The target is the delta subunit of formate dehydrogenase from Neptunomonas.

Target sequence: MSHSQLDQLIIMANQIADNNHLDTDAESVEFIATHIKKFWARSMKEELIAYAKEGGDKLNVLATQAVMVLSEQYTSRST

Starting antibody Fv, with heavy (HC) and light (LC) chains each numbered sequentially: VH: QITLKESGPTLVKPTQTLTLTCTFSGFSLSDKYNYISWIRQPPGKALEWLALITYNDEKTNNPSLKSRLTVTKDTSKNQVVLTMTNMDPVDTATYYCARGSMEVSFMYWGQGTLVTVSS VL: DIQMTQSPSSLSTSVGDRVTITCRASQGIDDDLAWYQQKPGKAPKLLIYEGSKKFSGVASRFSGSGSGTDFTFTISSLQPEDVATYFCQQDDDGPKTFGQGTKLEIK

Folding the sequences together gives this model.
Amino acid sequence: MSHSQLDQLIIMANQIADNNHLDTDAESVEFIATHIKKFWARSMKEELIAYAKEGGDKLNVLATQAVMVLSEQYTSRST
Amino acid sequence: QITLKESGPTLVKPTQTLTLTCTFSGFSLSDKYNYISWIRQPPGKALEWLALITYNDEKTNNPSLKSRLTVTKDTSKNQVVLTMTNMDPVDTATYYCARGSMEVSFMYWGQGTLVTVSS
Amino acid sequence: DIQMTQSPSSLSTSVGDRVTITCRASQGIDDDLAWYQQKPGKAPKLLIYEGSKKFSGVASRFSGSGSGTDFTFTISSLQPEDVATYFCQQDDDGPKTFGQGTKLEIK
Repeated sequence: MSHSQLDQLIIMANQIADNNHLDTDAESVEFIATHIKKFWARSMKEELIAYAKEGGDKLNVLATQAVMVLSEQYTSRST
Repeated sequence: QITLKESGPTLVKPTQTLTLTCTFSGFSLSDKYNYISWIRQPPGKALEWLALITYNDEKTNNPSLKSRLTVTKDTSKNQVVLTMTNMDPVDTATYYCARGSMEVSFMYWGQGTLVTVSS
Repeated sequence: DIQMTQSPSSLSTSVGDRVTITCRASQGIDDDLAWYQQKPGKAPKLLIYEGSKKFSGVASRFSGSGSGTDFTFTISSLQPEDVATYFCQQDDDGPKTFGQGTKLEIK
């Protein structure tokens, strides 16, 4: 896995968050998470989740929260 | 009323590039949450999703075909265009465009257009 | 890629019979499963989405159930106009994938 691939995922996640500010942060986070779940390949989601769990310093606040929501969905499904 | 219609050539020679246009009405790709997918069905075989493009200009291609596919949109014309390079006889199929939503990917379908790839 | 396996691949039965078609995903997909009807020479038509939600205008005899990996599509009382191929589609992860279809015929 290359650093440039991960950097692109981070940029895309931040752009989705920046473009989807709804009435509340909770609504925005849920929408961003659903958007990534629906449109991204599984390997992209897994890579971004791993990055967020290790610190995720380059993700903005809404994107970080959305990725953690997505992470919880994947954890609950694995059992 | 939501409608979609595929247009383009019905016969393509091997190695040529296929260009198909989806023209739709009853919704706009400028509205959030709308997106268009391309799907194909070889005669007598299962459907295969090809690509999508969202209102936000996000594009995702089926990884098995990703280097061959380009999707673009013209929101003012209510059109989405699929370009598929290096056509081969195995690519003979009926090609559909479909409008999706956050709940389901293929809510409304065009009538489809059969593309035959033959020398 | 998530593989969708339908059973049976074809089915021949009588008007008024209950029809059951199953779809199994190769991994959990929550309820991100849709069912479509395709009549010969026609585009597919959405019937069921999110596993069990009926799309607008769909007859009451059509239903879906299940979550996770195992899903069921049911026609409670088969009608002549229901002759078609039915297929499932997962909408959860990776490339969107379809079952191979179940061809339904009347005896």

All structures and outcomes below are computed from predicted binding interfaces, and none is measured.

## Variant 1: HC E58->H and LC D32->R

HC E58->H in CDR-H2, combined with LC D32->R in CDR-L1, underperforms the starting design in silico. Both substitutions remove a negative charge, and the arginine adds a positive one. Neither antibody is placed reliably on the target, so contacts cannot explain the result. The starting sequence remains the working design.

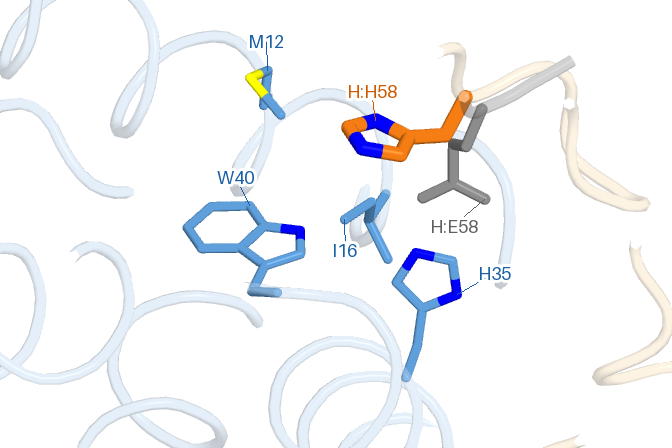
HC E58->H, with the old side chain in gray, the new one in orange, and target M12, I16, H35 and W40 in blue. Throughout, dashed lines are the polar contacts of just the one model drawn; only those that persist from model to model count as bonds in the text.

## Variant 2: HC T54->H

HC T54->H in CDR-H2 is disfavored by the calculation. An imidazole ring replaces a small hydroxyl-bearing side chain, but the binding orientation is uncertain with either residue. The substitution is not kept.

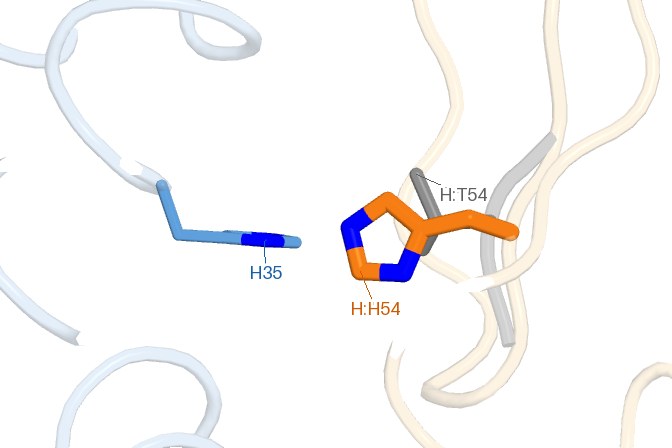
HC T54->H near target H35, with the old binder laid onto the new pose.

## Variant 3: HC E103->T and LC D93->R

The pair HC E103->T and LC D93->R comes out behind in the prediction. CDR-H3 and CDR-L3 each lose an acidic side chain. The complex is still poorly defined, so the loss cannot be traced to a contact or to either substitution, and both are dropped.

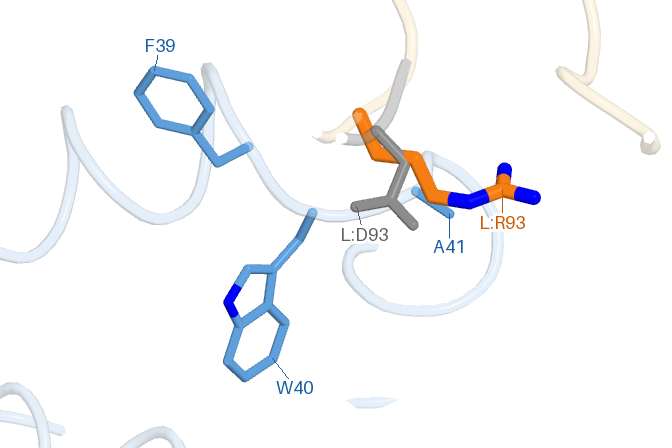
LC D93->R near target F39, W40 and A41, with the old binder laid onto the new pose.

## Variant 4: HC M102->L

HC M102->L in CDR-H3 leaves predicted affinity about the same. The exchange preserves hydrophobic character and approximate size, which may be why it matters little, although neither model is dependable enough to confirm this. Methionine stays.

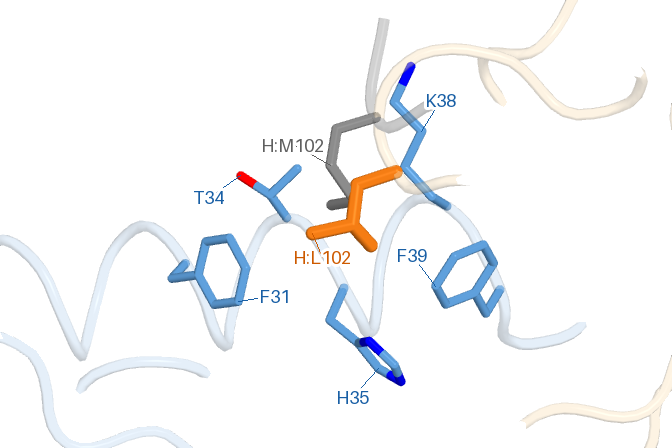
HC M102->L with target F31, T34, H35, K38 and F39.

## Variant 5: LC D93->Y

With LC D93->Y, predicted affinity is lower. Here the CDR-L3 aspartate is replaced alone, which suggests that a small acid suits the position better than a bulky aromatic ring. No trustworthy contacts are available to show why, and the working design is unchanged.

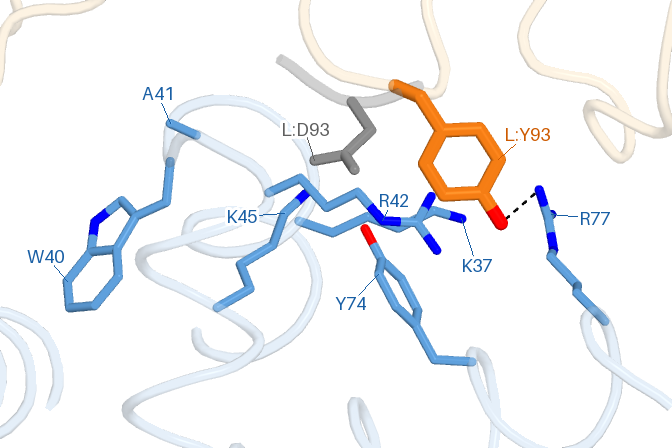
LC D93->Y with target residues including K37, R42, K45 and R77.

## Variant 6: HC T60->I

HC T60->I in CDR-H2 outperforms the working design in silico. The antibody, previously without a well-defined orientation, now adopts one in which HC I60 rests against target F39. Isoleucine keeps the branched shape of threonine but is larger and has no hydroxyl, which plausibly makes it a better partner for a phenyl ring. The substitution is carried forward.

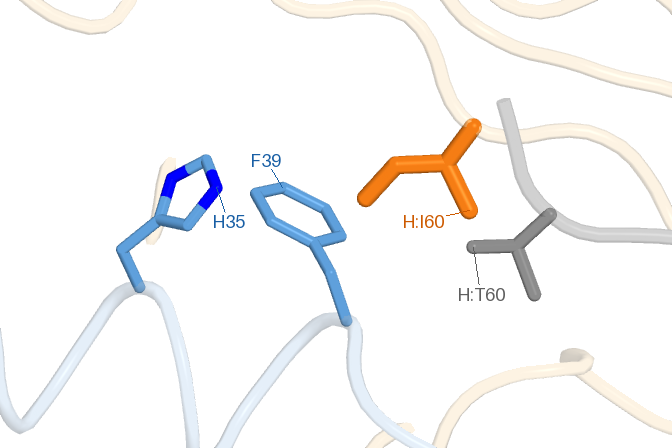
HC T60->I with target H35 and F39.

## Variant 7: HC E58->G

HC E58->G is strongly disfavored by the calculation. The glutamate lies against target I16 and H35 and hydrogen-bonds to that histidine. With glycine, the model no longer settles on a binding mode. Loss of the side-chain contacts is a likely cause, and greater loop flexibility may contribute. HC E58 is retained.

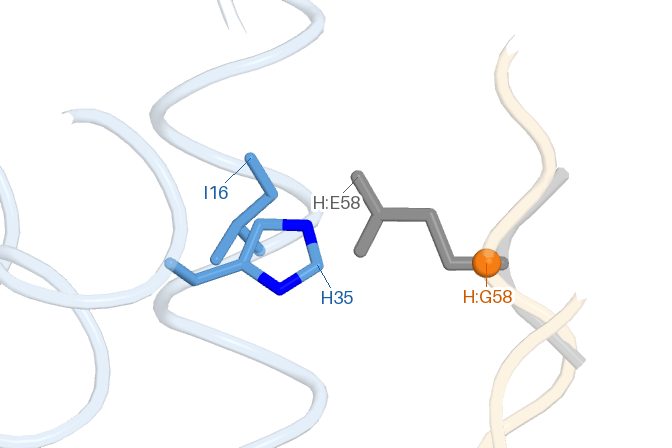
HC E58->G near target I16 and H35, with the variant laid onto the earlier design's pose.

## Variant 8: HC T54->H and LC D92->N

With HC T54->H and LC D92->N together, the modelled interface improves. The HC threonine only grazes target H35, whereas the histidine packs against target F31. In CDR-L3, the aspartate's salt bridges to target K37, R42 and R77 give way to a hydrogen bond from the asparagine to K37, while its backbone still bonds to target K45. Elsewhere, HC K32 gains contact with target L22, and LC G94 loses a main-chain hydrogen bond with target A41.

The added packing may outweigh the lost charge pairs. However, HC T54->H alone is disfavored in the starting background, and LC D92->N is not tested alone, so neither can take the credit. Both enter the working design.

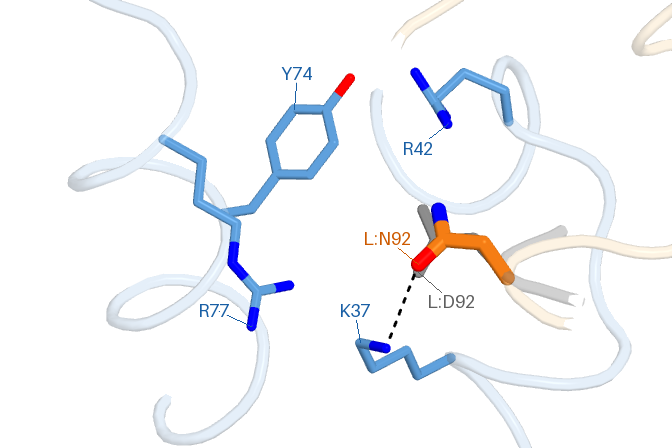
LC D92->N with target K37, R42, Y74 and R77.

## Variant 9: HC H54->N and HC E58->L

HC H54->N with HC E58->L comes out about level in the prediction. The asparagine gives up most of the histidine's contact with target F31. The leucine covers target I16 and H35, as the glutamate does, and also reaches F31. In addition, HC Y35 gains packing and a hydrogen bond with target H35, and HC Y55 meets target F31. Gains and losses may cancel, and the charge at HC position 58 appears dispensable in this combination. Neither substitution is adopted.

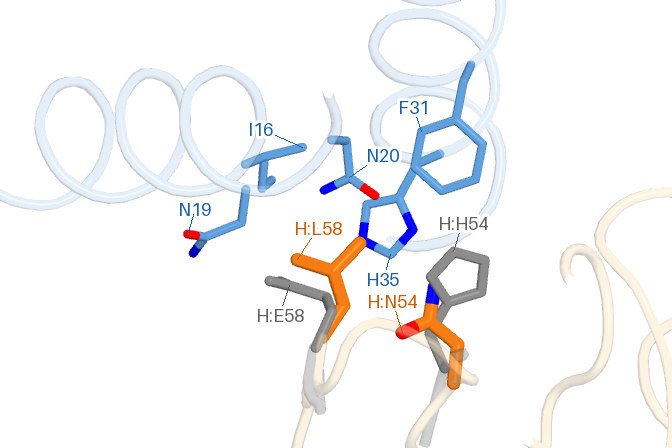
HC H54->N and HC E58->L with target I16, N19, N20, F31 and H35.

## Variant 10: HC E58->Y and HC S105->V

On combining HC E58->Y with HC S105->V, the modelled interface deteriorates sharply. The tyrosine keeps the glutamate's partners, target I16 and H35. In CDR-H3, the serine just brushes target F39, and the valine has no consistent contact. HC N56 gains packing with target N19, and LC D93 gains a hydrogen bond to the backbone of target R42. These changes do not account for so large a loss, and both substitutions are discarded.

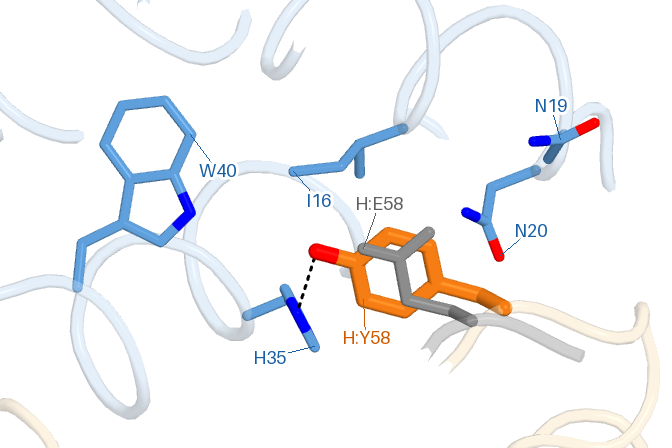
HC E58->Y with target I16, N19, N20, H35 and W40.

## Variant 11: LC D91->R

LC D91->R in CDR-L3 falls far behind in the prediction. The aspartate holds target K38 through a salt bridge and a hydrogen bond from its own backbone. With arginine, the antibody's placement becomes unreliable. The likely reason is that the reversal breaks a charge pair and sets a long cationic side chain beside the lysine. The aspartate stays.

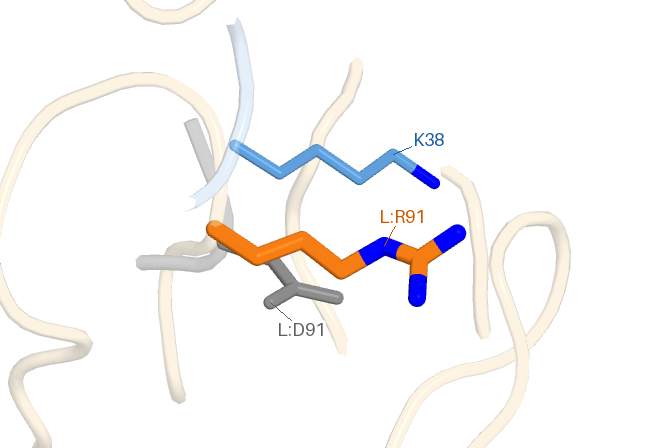
LC D91->R with target K38.

## Variant 12: HC N56->M

Predicted affinity is higher with HC N56->M in CDR-H2. The asparagine makes only marginal contact with target N19 and N20, whereas the methionine lies against target I16 and N19. Its longer, flexible, nonpolar side chain probably reaches hydrophobic surface that the short amide leaves uncovered. HC K32 also gains packing with target F31, and HC Y35 a hydrogen bond to target H35. The substitution joins the working design.

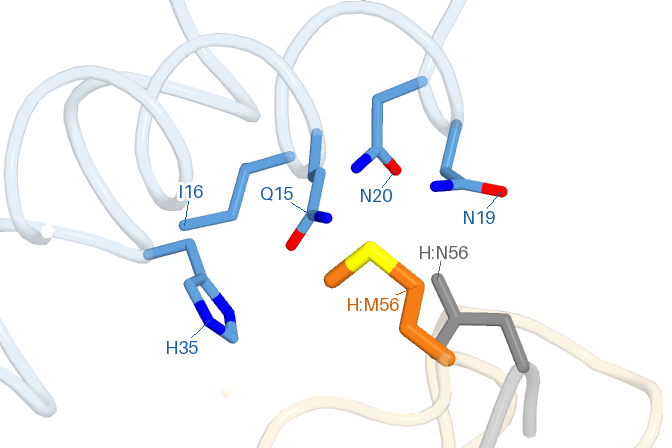
HC N56->M near target Q15, I16, N19, N20 and H35, with the old binder laid onto the new pose.

## Variant 13: HC Y33->G

HC Y33->G in CDR-H1 is favored by the calculation. The tyrosine packs against target F31, while the glycine only skims F31 and F39. Its neighbor HC K32, however, now hydrogen-bonds to target N20 and the backbone of N19, and HC H54 gains contact with target F39. In exchange, HC Y35 and HC E58 lose their hydrogen bonds to target H35, and HC E58 loses its packing with target I16.

Removing the ring may give the loops room and freedom to settle more favorably, so the benefit seems indirect. The glycine is carried forward.

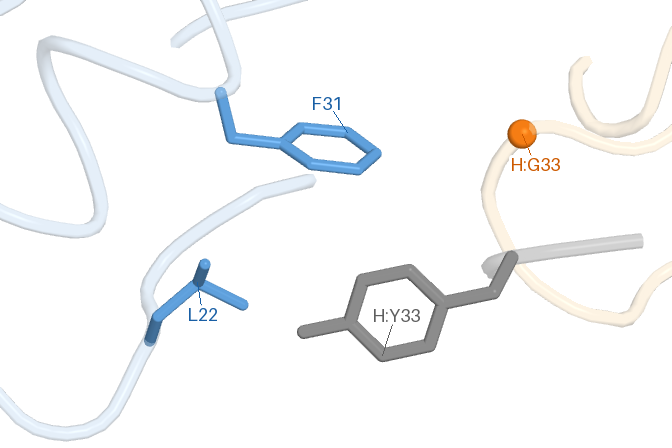
HC Y33->G with target L22 and F31.

## Variant 14: HC F106->Y

HC F106->Y in CDR-H3 is essentially neutral in silico. Neither ring makes a persistent contact with the target, so the added hydroxyl presumably has nothing there to engage. Phenylalanine is retained.

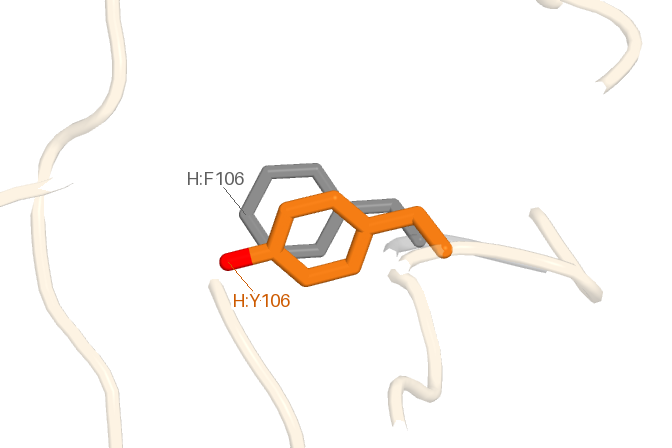
HC F106->Y, with no target residue close enough to be drawn.

## Variant 15: LC D91->R

LC D91->R, now made in the working design carrying HC M56 and HC G33, underperforms in silico. The aspartate's salt bridge and backbone hydrogen bond to target K38 are replaced by a glancing contact, and HC M102 also loses its backbone hydrogen bond to that lysine. The penalty is smaller than in variant 11, but both results suggest that a positive charge is poorly tolerated opposite target K38. The substitution is rejected.

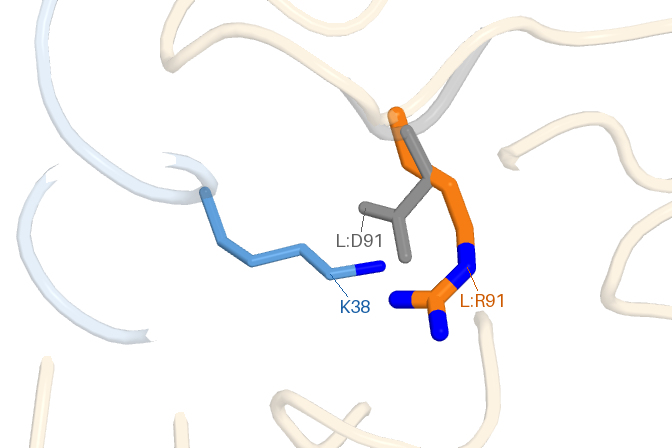
LC D91->R beside target K38.

## Final design and interface preferences

The best design is variant 13, which carries HC Y33->G, HC T54->H, HC N56->M, HC T60->I and LC D92->N. It comes out far ahead of the starting design in the prediction, and its interface is modelled with confidence.

Final sequence: VH: QITLKESGPTLVKPTQTLTLTCTFSGFSLSDKGNYISWIRQPPGKALEWLALIHYMDEKINNPSLKSRLTVTKDTSKNQVVLTMTNMDPVDTATYYCARGSMEVSFMYWGQGTLVTVSS VL: DIQMTQSPSSLSTSVGDRVTITCRASQGIDDDLAWYQQKPGKAPKLLIYEGSKKFSGVASRFSGSGSGTDFTFTISSLQPEDVATYFCQQDNDGPKTFGQGTKLEIK

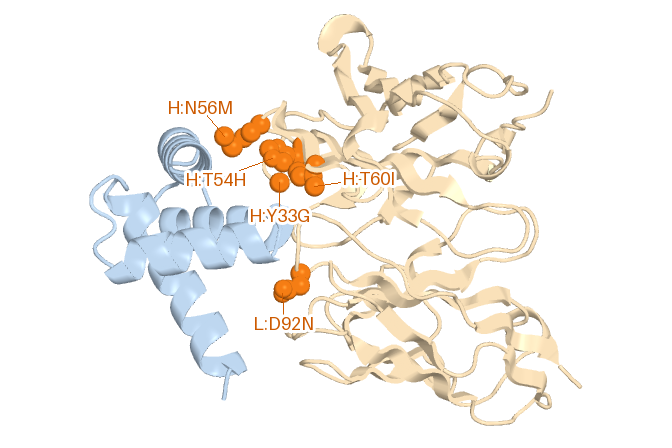
The whole final complex, with the target in pale blue, the binder in pale orange, and side chains that differ from the start as orange spheres.

The predictions favor a heavy chain that covers target F31, H35 and F39 with nonpolar and aromatic side chains. HC Y35, L52, H54, Y55, I60 and M102 all gather on target F39, and HC Y55 and M102 extend across target F31 and H35. The clearest single gains in packing come from replacing small polar residues with hydrophobic ones: isoleucine at HC 60, and methionine at HC 56 facing target I16. Glycine is preferred to tyrosine at HC 33, next to the lysine that engages target N19, N20 and L22.

For the light chain, the predictions favor acidic side chains opposite the target's basic residues. LC D30 and D32 pair with target K37, LC D32 and D91 with target K38, and LC D93 with target R42 and K45, while LC G94 bonds main chain to main chain with target K38 and W40. Not every acid is needed, since asparagine is accommodated at LC 92.

The changes most clearly to avoid, according to the calculations, are charge reversal at LC 91 and removal of the HC 58 side chain while it contacts target I16 and H35. Tyrosine at HC 58 combined with valine at HC 105 is also strongly disfavored. Variants that replace LC D32 or D93 fall behind as well, although that evidence comes from uncertain complexes and mostly from paired substitutions.